# Fitting a minibinder to an RNA phosphodiesterase

A histidine on one of the target's strands makes a busy meeting point. The starting binder leans a phenylalanine and a tyrosine against it and offers it a hydrogen bond from an aspartate. The target is an RNA 2',3'-cyclic phosphodiesterase from Thiomicrorhabdus, and the binder is a 66-residue miniprotein.

Target sequence: MRSFIALPVDNKTSESLSIISKRLQTLPWADQVRWFPEENYHLTLQFLGSKVPPEKIQQVMDSMEEWFSEGMSFFDAEVRQIQLFPTPNKPHTVIASLDATLPMQYLVREIEQHLKPIGLEARKQTFRPHISLGRIKTHSDPSAIHIPADIGQLDDVWLKVERITLYKSQLTHTSPIYTPLKSIQLETYD

Starting binder: DEEDFEDVFEALAIAVFGNYDDLDVKYMDDDGDPAYAVSGNWLLFVYEEDGEYYVDLYEVDLSDLQ

The predicted pose of the binder on its target:
Amino acid sequence: MRSFIALPVDNKTSESLSIISKRLQTLPWADQVRWFPEENYHLTLQFLGSKVPPEKIQQVMDSMEEWFSEGMSFFDAEVRQIQLFPTPNKPHTVIASLDATLPMQYLVREIEQHLKPIGLEARKQTFRPHISLGRIKTHSDPSAIHIPADIGQLDDVWLKVERITLYKSQLTHTSPIYTPLKSIQLETYD
Amino acid sequence: DEEDFEDVFEALAIAVFGNYDDLDVKYMDDDGDPAYAVSGNWLLFVYEEDGEYYVDLYEVDLSDLQ
């Protein structure tokens, strides 16, 4: 089973990103991008693999009740800018990027620690948090693709980090179908 | 035919960089399988589309990866 652990995108953030995506879709190069539907927006915390055995998926779901057992408050994370990923010179994805702040890094680290006994230990990796807006088609002309500054710099867009979800991913000929398998809620201070 | 994306990426990384275990590999998971790694000033990017694997290897400015 292809599966990953992610933050869902709240409705307000999703609406803001959808408006930005529609502005990007007016640009001359927009037909070189397979734009993601709003319902597929997410911020991946940990990719588990393309062929994870069902018994390991069940072990992950069973352990999720214990994640953050000492408590962790929900928080907001700023969505900084739209950019071309991994680099402007050879772009593959149009993303909305976030900073890897200490609370964001803590989420990834705690998940990694809980996955280790299950045998799904993540490789050492640099966390580069992002929400994918679209995938640049094979054989596109990268010299034609650019993010105008007036669209690419976001102002006052905050992702609500309040729920962590395990997803199943099913590839289709258009866009993947992401099915939530289990969610856990971060605590409120109120 | 028995390979999955992670096995393909590992084989390419060994072929190109001479190692895999020490690489900082990132999986993007849109359409489930883009991954990249950087060694020195070189970026290896691998993805699958329509049942075919695509490989990009190019020199990068490390400041672009911030």
């Amino acid at each position: 089973m292809r599966s990953f652990i992610a933050l869902p995108v709240d409705n307000k953030t999703s609406e803001s990103l959808s408006i930005i995506s529609k502005r990007l879709q007016t640009l001359p190069w927009a037909d070189q991008v397979r734009w993601f539907p709003e319902e597929n927006y997410h911020l991946t915390l940990q990719f588990l693999g393309s062929k994870v055995p069902p018994e390991k998926i069940q072990q992950v779901m069973d352990s999720m009740e214990e994640w953050f057992s000492e408590g962790m408050s929900f928080f907001d994370a700023e969505v900084r800018q739209i950019q071309l990923f991994p680099t402007p010179n050879k772009p593959h994805t149009v993303i909305a990027s976030l900073d890897a702040t200490l609370p964001m890094q803590y989420l990834v680290r705690e998940i990694e620690q809980h996955l280790k006994p299950i045998g799904l230990e993540a490789r050492k990796q640099t966390f580069r948090p992002h929400i994918s807006l679209g995938r640049i088609k094979t054989h596109s002309d990268p010299s034609a693709i650019h993010i105008p500054a007036d669209i690419g710099q976001l102002d006052d867009v905050w992702l609500k980090v309040e729920r962590i979800t395990l997803y199943k991913s099913q590839l289709t000929h258009t866009s993947p179908i992401y099915t939530p398998l289990k969610s856990i809620q971060l605590e409120t201070y109120d | 035919d028995e390979e999955d994306f992670e096995d393909v990426f590992e084989a390419l990384a060994i072929a190109v960089f001479g190692n895999y275990d020490d690489l900082d590999v990132k999986y993007m998971d849109d359409d489930g399988d883009p991954a990249y790694a950087v060694s020195g000033n070189w970026l290896l990017f691998v993805y699958e589309e329509d049942g075919e694997y695509y490989v990009d290897l190019y020199e990068v400015d490390l400041s672009d990866l911030q």

All structures here are computed, and every binding outcome is a prediction drawn from a modeled interface, not a measurement.

That histidine is the target's His92. Around the same site lie the target's Phe47, Phe85 and Pro86, the polar pair His42 and Thr44, and several basic side chains. Each variant mutates the current lead, which at first is the starting binder.

## 1. Y27N/D64H

The binder's Tyr27, in its first strand, rests against target Phe47. Asp64, in its tail, only brushes the target loop from Pro86 to Pro88. The prediction for Y27N/D64H is a regression from the current lead.

The variant finds no reliable docking position. Losing an aromatic contact is a plausible cause, but the tail mutation could also be responsible.

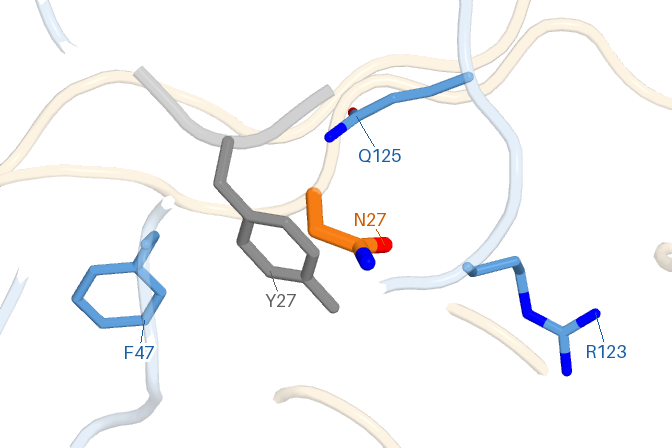
Y27N beside target Phe47, Arg123 and Gln125, with the old side chain gray, the new one orange and target residues blue. Only one of the repeated predictions is pictured each time, with dashes for its possible hydrogen bonds; the description keeps to bonds found in a majority of the models.

## 2. F5Y

Phe5, in the binder's helix, grazes target Ser50. The F5Y variant is expected to bind more weakly than the current lead.

The model cannot place it with confidence. So faint an original contact does not explain why one added hydroxyl matters.

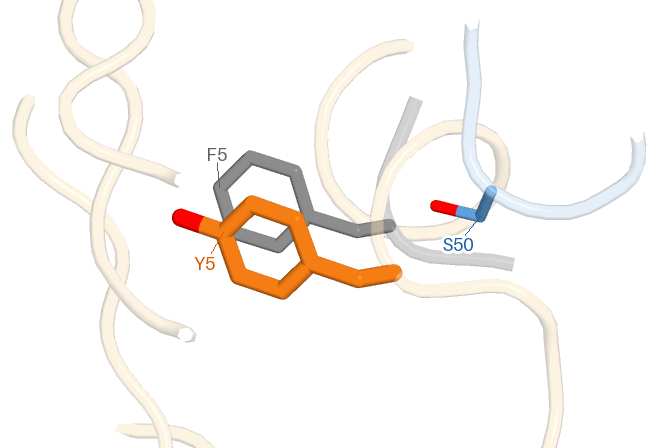
F5Y near target Ser50.

## 3. D29E

Asp29, in the loop after the binder's first strand, hydrogen bonds to target His42 and Thr44 and lies against Thr44 and Phe47. The computed verdict on D29E is a roughly equivalent binder.

The longer glutamate instead touches target Phe36 and hydrogen bonds to Ser132. Contacts also appear elsewhere, including binder Phe45 on target Phe85, so the gains may offset the losses. The lead keeps Asp29.

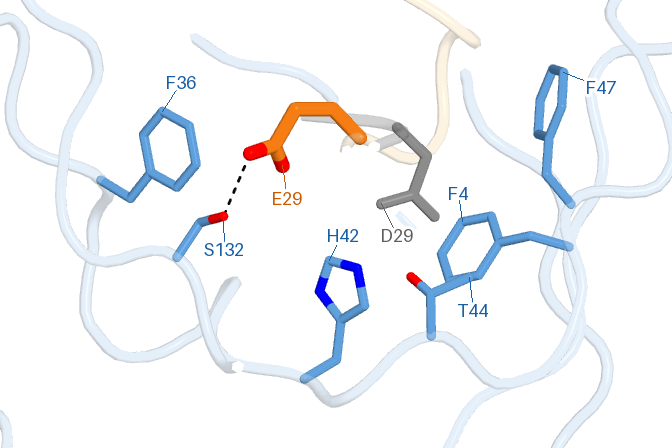
D29E with target Phe4, Phe36, His42, Thr44, Phe47 and Ser132.

## 4. Y54F

Tyr54, in the binder's fourth strand, sits against target Thr138. For Y54F, the call is that predicted binding stays about flat.

Phenylalanine makes the same contact, suggesting that the ring matters more than the hydroxyl. Hydrogen bonds to target Arg128 and His92 disappear elsewhere without evident cost. Tyr54 stays.

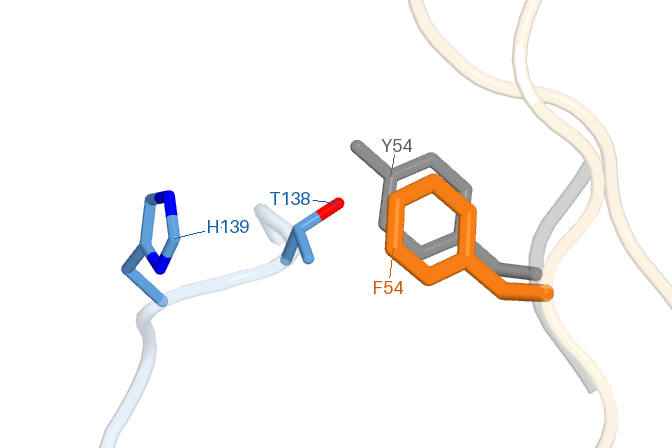
Y54F beside target Thr138 and His139.

## 5. G32Q

The binder's loop residue Gly32 hydrogen bonds through its backbone to target Arg2. Carrying G32Q, the binder is predicted to be impaired relative to the current lead.

No dependable pose emerges. Glycine can adopt backbone angles that other residues find costly, and this turn may need that freedom.

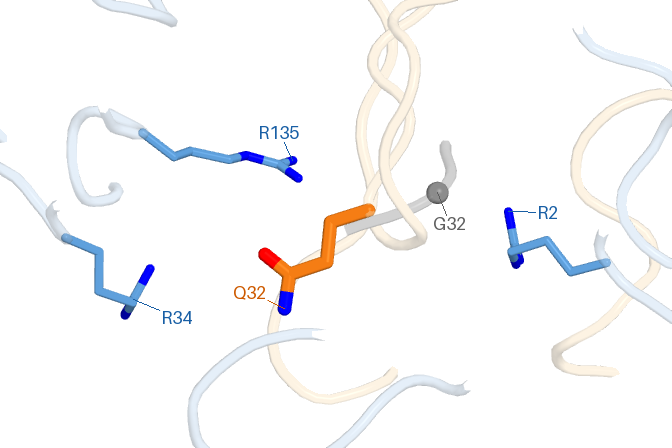
G32Q laid onto the earlier design's pose, with target Arg2, Arg34 and Arg135.

## 6. Y58N

Tyr58, in the binder's fourth strand, lies against target Lys90. Modeled binding under Y58N is essentially preserved.

Asparagine still reaches Lys90, and binder Asp29 gains a backbone hydrogen bond to target Arg2. A large ring seems optional here, but with no clear gain, the lead retains Tyr58.

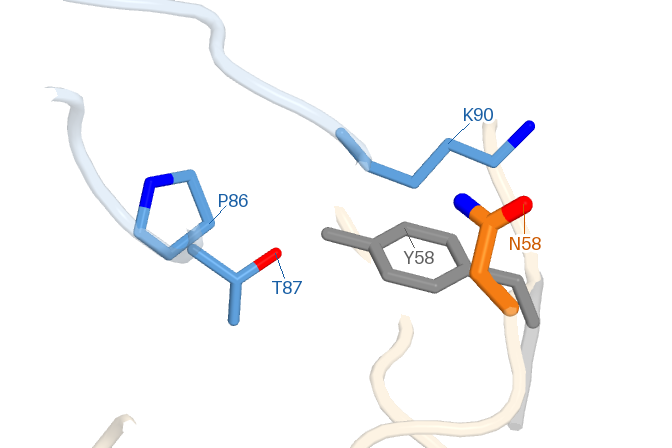
Y58N with target Pro86, Thr87 and Lys90.

## 7. E49T/L65E

Glu49, in the binder's third strand, forms a salt bridge with target Arg34 and a hydrogen bond with Thr138. Leu65, in the tail, skims target Pro86, Thr87 and Arg128. E49T/L65E is computed to be a step back from the current lead.

The variant has no convincing docked arrangement. Threonine cannot form the salt bridge, which may be the problem, although the new tail charge is an equally untested suspect.

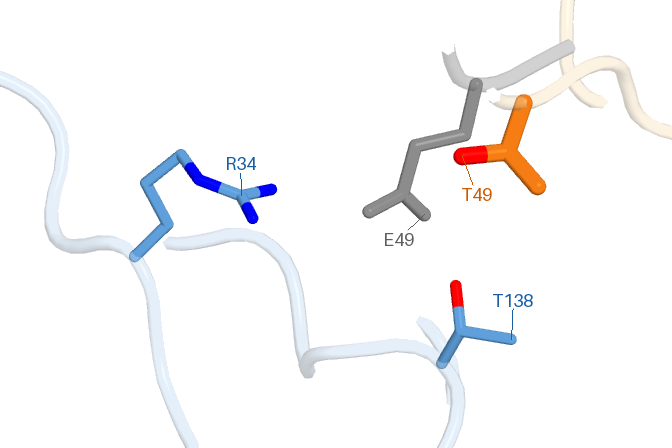
E49T beside target Arg34 and Thr138.

## 8. V60F

Val60, just past the binder's fourth strand, makes only slight contact with target Thr87. The V60F variant is expected to show weaker binding than the current lead.

Its placement on the target is uncertain. The bulky ring might crowd its surroundings, but the contacts offer no firm explanation.

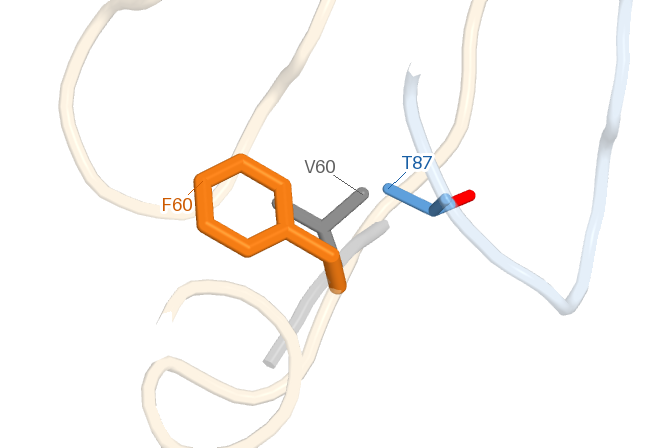
V60F laid onto the earlier design's pose, near target Thr87.

## 9. P34M

Pro34, in the binder's second strand, scarcely reaches target Arg135. The predicted verdict on P34M is an improved binder, and it becomes the current lead.

Methionine itself only grazes target His92. The larger change is nearby, where binder Asp30 now hydrogen bonds to target His42 and Thr44, while binder Leu23 loses its backbone bond to target Arg123. Removing the rigid proline may let the preceding loop settle more favorably.

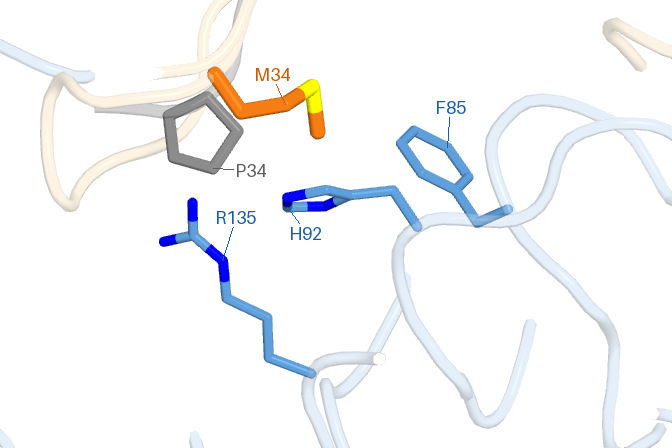
P34M with target Phe85, His92 and Arg135.

## 10. E49L

In the new lead, binder Glu49 hydrogen bonds to target Thr138. The call for E49L is that predicted binding goes down.

Leucine touches Thr138 but cannot hydrogen bond with its side chain. Binder Glu48 also loses a backbone bond to target Arg135, and binder Tyr54 leaves Thr138. Together with the earlier threonine variant, this suggests that the arginine-flanked patch prefers a long, acidic residue.

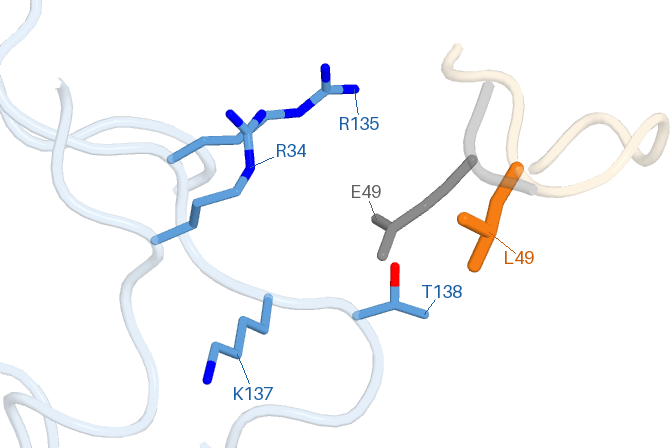
E49L with target Arg34, Arg135, Lys137 and Thr138.

## 11. V25Q

Val25, in the binder's first strand, has no persistent target contact in the current lead. With V25Q, the binder is predicted to bind far better, and this variant takes over as the lead.

Glutamine settles against target Thr126. Next door, binder Lys26 gains hydrogen bonds to the backbone of target Arg123 and, through its own backbone, to Thr126. Farther off, binder Glu49 picks up a salt bridge with target Arg135. The longer, polar side chain probably helps seat the strand along this target loop, so that its neighbor can bond too.

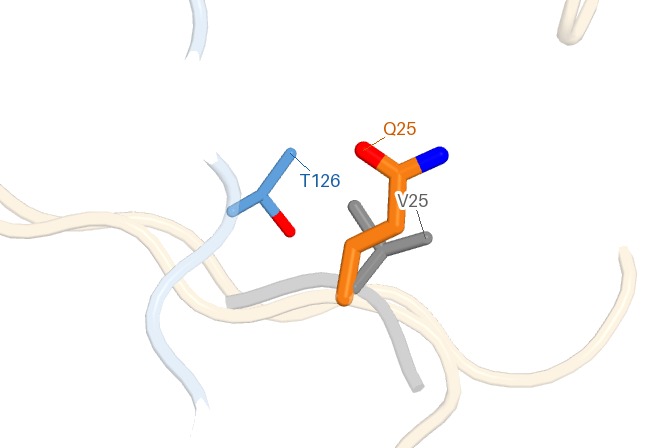
V25Q beside target Thr126.

## 12. E3D/F45L

Glu3, near the binder's N-terminus, makes no lasting contact. Phe45, in its third strand, presses on target Pro86 and His92. Computed binding under E3D/F45L is improved, and both mutations join the lead.

Asp3 also stays clear of the target, while Leu45 keeps Pro86 and releases His92. Binder Tyr27 gains a hydrogen bond to target His130, and binder Tyr58 and Asp64 meet target Asn89 and Thr87, respectively. A smaller side chain at 45 may allow a closer fit, though neither mutation is tested alone.

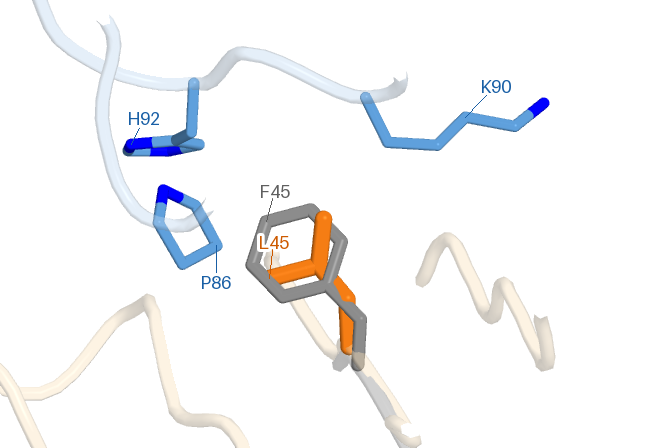
F45L with target Pro86, Lys90 and His92.

## 13. M34Y/Q66Y

By now, binder Met34 nestles against target Phe85 and His92. The terminal Gln66 lightly touches target Gln83 and Arg128. The prediction for M34Y/Q66Y is a large regression from the current lead.

Tyr34 keeps methionine's partners and adds target Pro86, while Tyr66 remains peripheral. Binder Leu45, however, loses Pro86, and the salt bridge from binder Glu49 to target Arg135 breaks. The ring at 34 may displace its neighbor, although a role for Q66Y cannot be excluded.

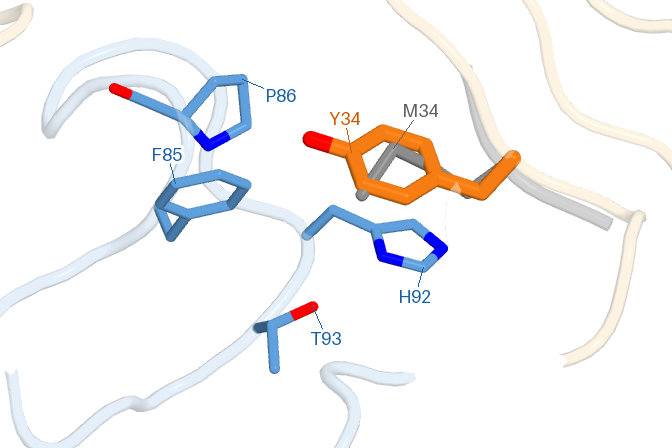
M34Y with target Phe85, Pro86, His92 and Thr93.

## 14. D30P

The binder's loop residue Asp30 lies against target Phe4 and Thr44 and hydrogen bonds to His42 and Thr44. D30P is expected to bind more weakly than the current lead.

Proline keeps the packing, adds target Phe47 and makes a backbone bond to Arg2, but has no carboxylate. Binder Asp31 takes over the bond to target His42, while binder Asp33 and Glu49 lose their salt bridges to target Arg135. The extra packing apparently cannot repay the disturbed polar network.

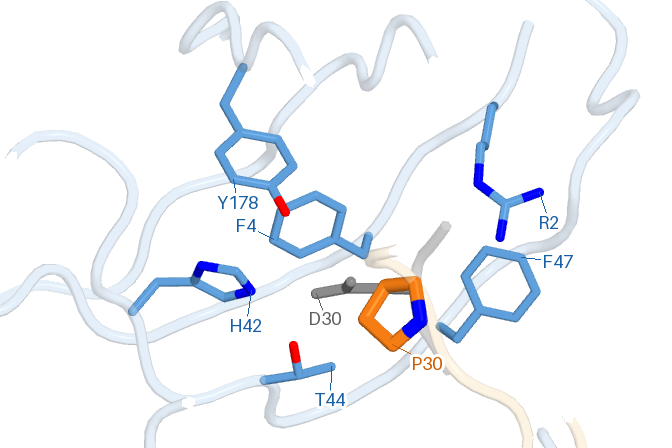
D30P with target Arg2, Phe4, His42, Thr44, Phe47 and Tyr178.

## 15. D30E/Y47F

Binder Asp30 again starts out bonded to target His42 and Thr44, and Tyr47, in the binder's third strand, leans on target His92. The modeled verdict on D30E/Y47F is a comparable binder.

Glu30 maintains the hydrogen bonds, and binder Phe47 maintains the His92 contact. Keeping the carboxylate and the ring seems sufficient. Neither mutation is carried forward.

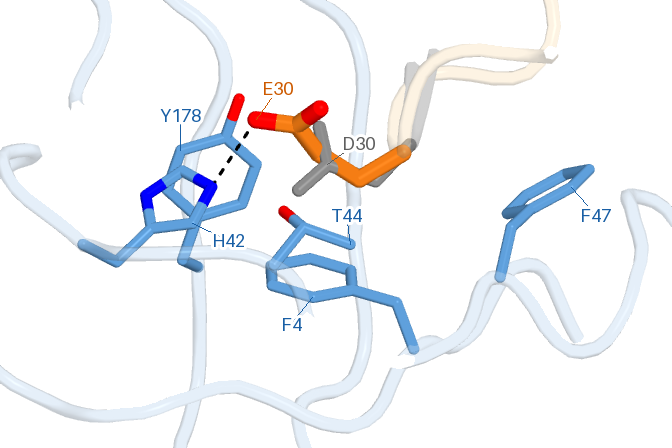
D30E with target Phe4, His42, Thr44, Phe47 and Tyr178.

## 16. G32P/D33E

In the current lead, binder Gly32 just brushes target Arg2, Phe47 and Ser50, and its loop neighbor Asp33 forms a salt bridge with target Arg135. For G32P/D33E, predicted binding is down.

The loop contacts rearrange. Pro32 meets target His92 and Arg135, Glu33 switches to target Arg2 and touches Leu171, and binder Asp31 loses its backbone bond to Arg2. As with G32Q, losing glycine's flexibility may be costly, but the rerouted salt bridge could contribute as well.

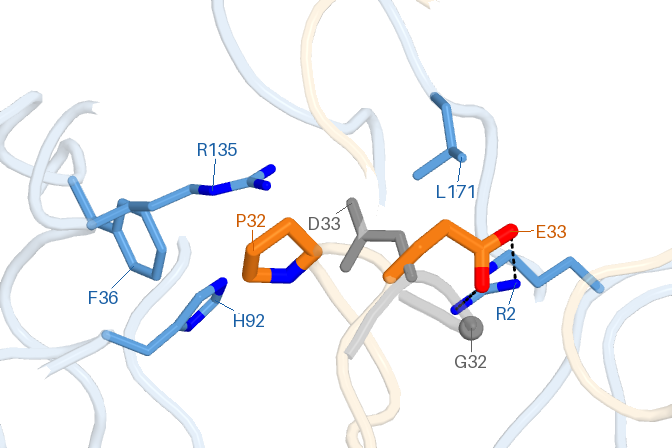
G32P/D33E with the old binder laid onto the new pose, showing target Arg2, Phe36, His92, Arg135 and Leu171.

## What this target wants

The best design is variant 12, carrying E3D/V25Q/P34M/F45L. Its modeled interface is confident, and it is predicted to bind far better than the starting binder.

Final binder: DEDDFEDVFEALAIAVFGNYDDLDQKYMDDDGDMAYAVSGNWLLLVYEEDGEYYVDLYEVDLSDLQ

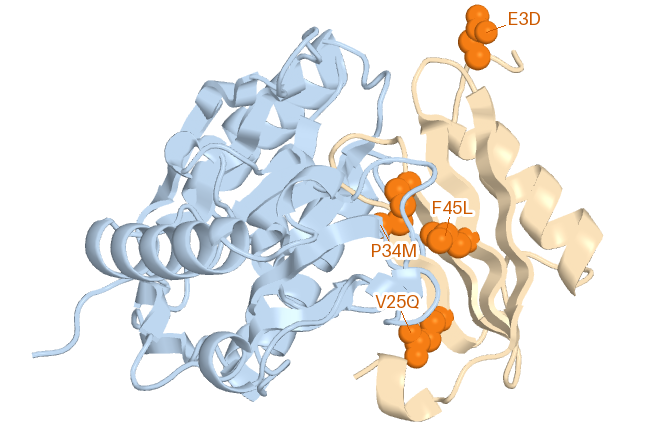
The final complex, with the target pale blue, the binder pale orange and the side chains that differ from the start shown as orange spheres.

The predictions favor a first strand seated along the target's Arg123 to Thr126 segment. Glutamine at binder position 25 gives the largest predicted gain from a single mutation, with Lys26 supplying hydrogen bonds beside it. Binder Tyr27 adds a ring against target Phe85 and a hydrogen bond to His130.

Around target Phe85, Pro86 and His92, they favor moderate hydrophobic bulk: methionine at binder position 34 and probably leucine at 45, alongside the rings at 36 and 47. Tyrosine or phenylalanine appears to serve at 47 and 54, and 58 tolerates asparagine.

The polar patches favor acids. Aspartate or glutamate at binder position 30 serves target His42 and Thr44, while binder Glu49 pairs with target Arg34 and Arg135. Binder Asp33 and Asp56 also form salt bridges, with target Arg135 and Lys90, respectively.

The models argue against replacing Gly32, putting proline at 30 or removing the charge at 49. Tyrosine at 34 is suspect, though it is only tested with a second mutation. Even positions that hardly touch the target deserve care, since F5Y and V60F both weaken predicted binding.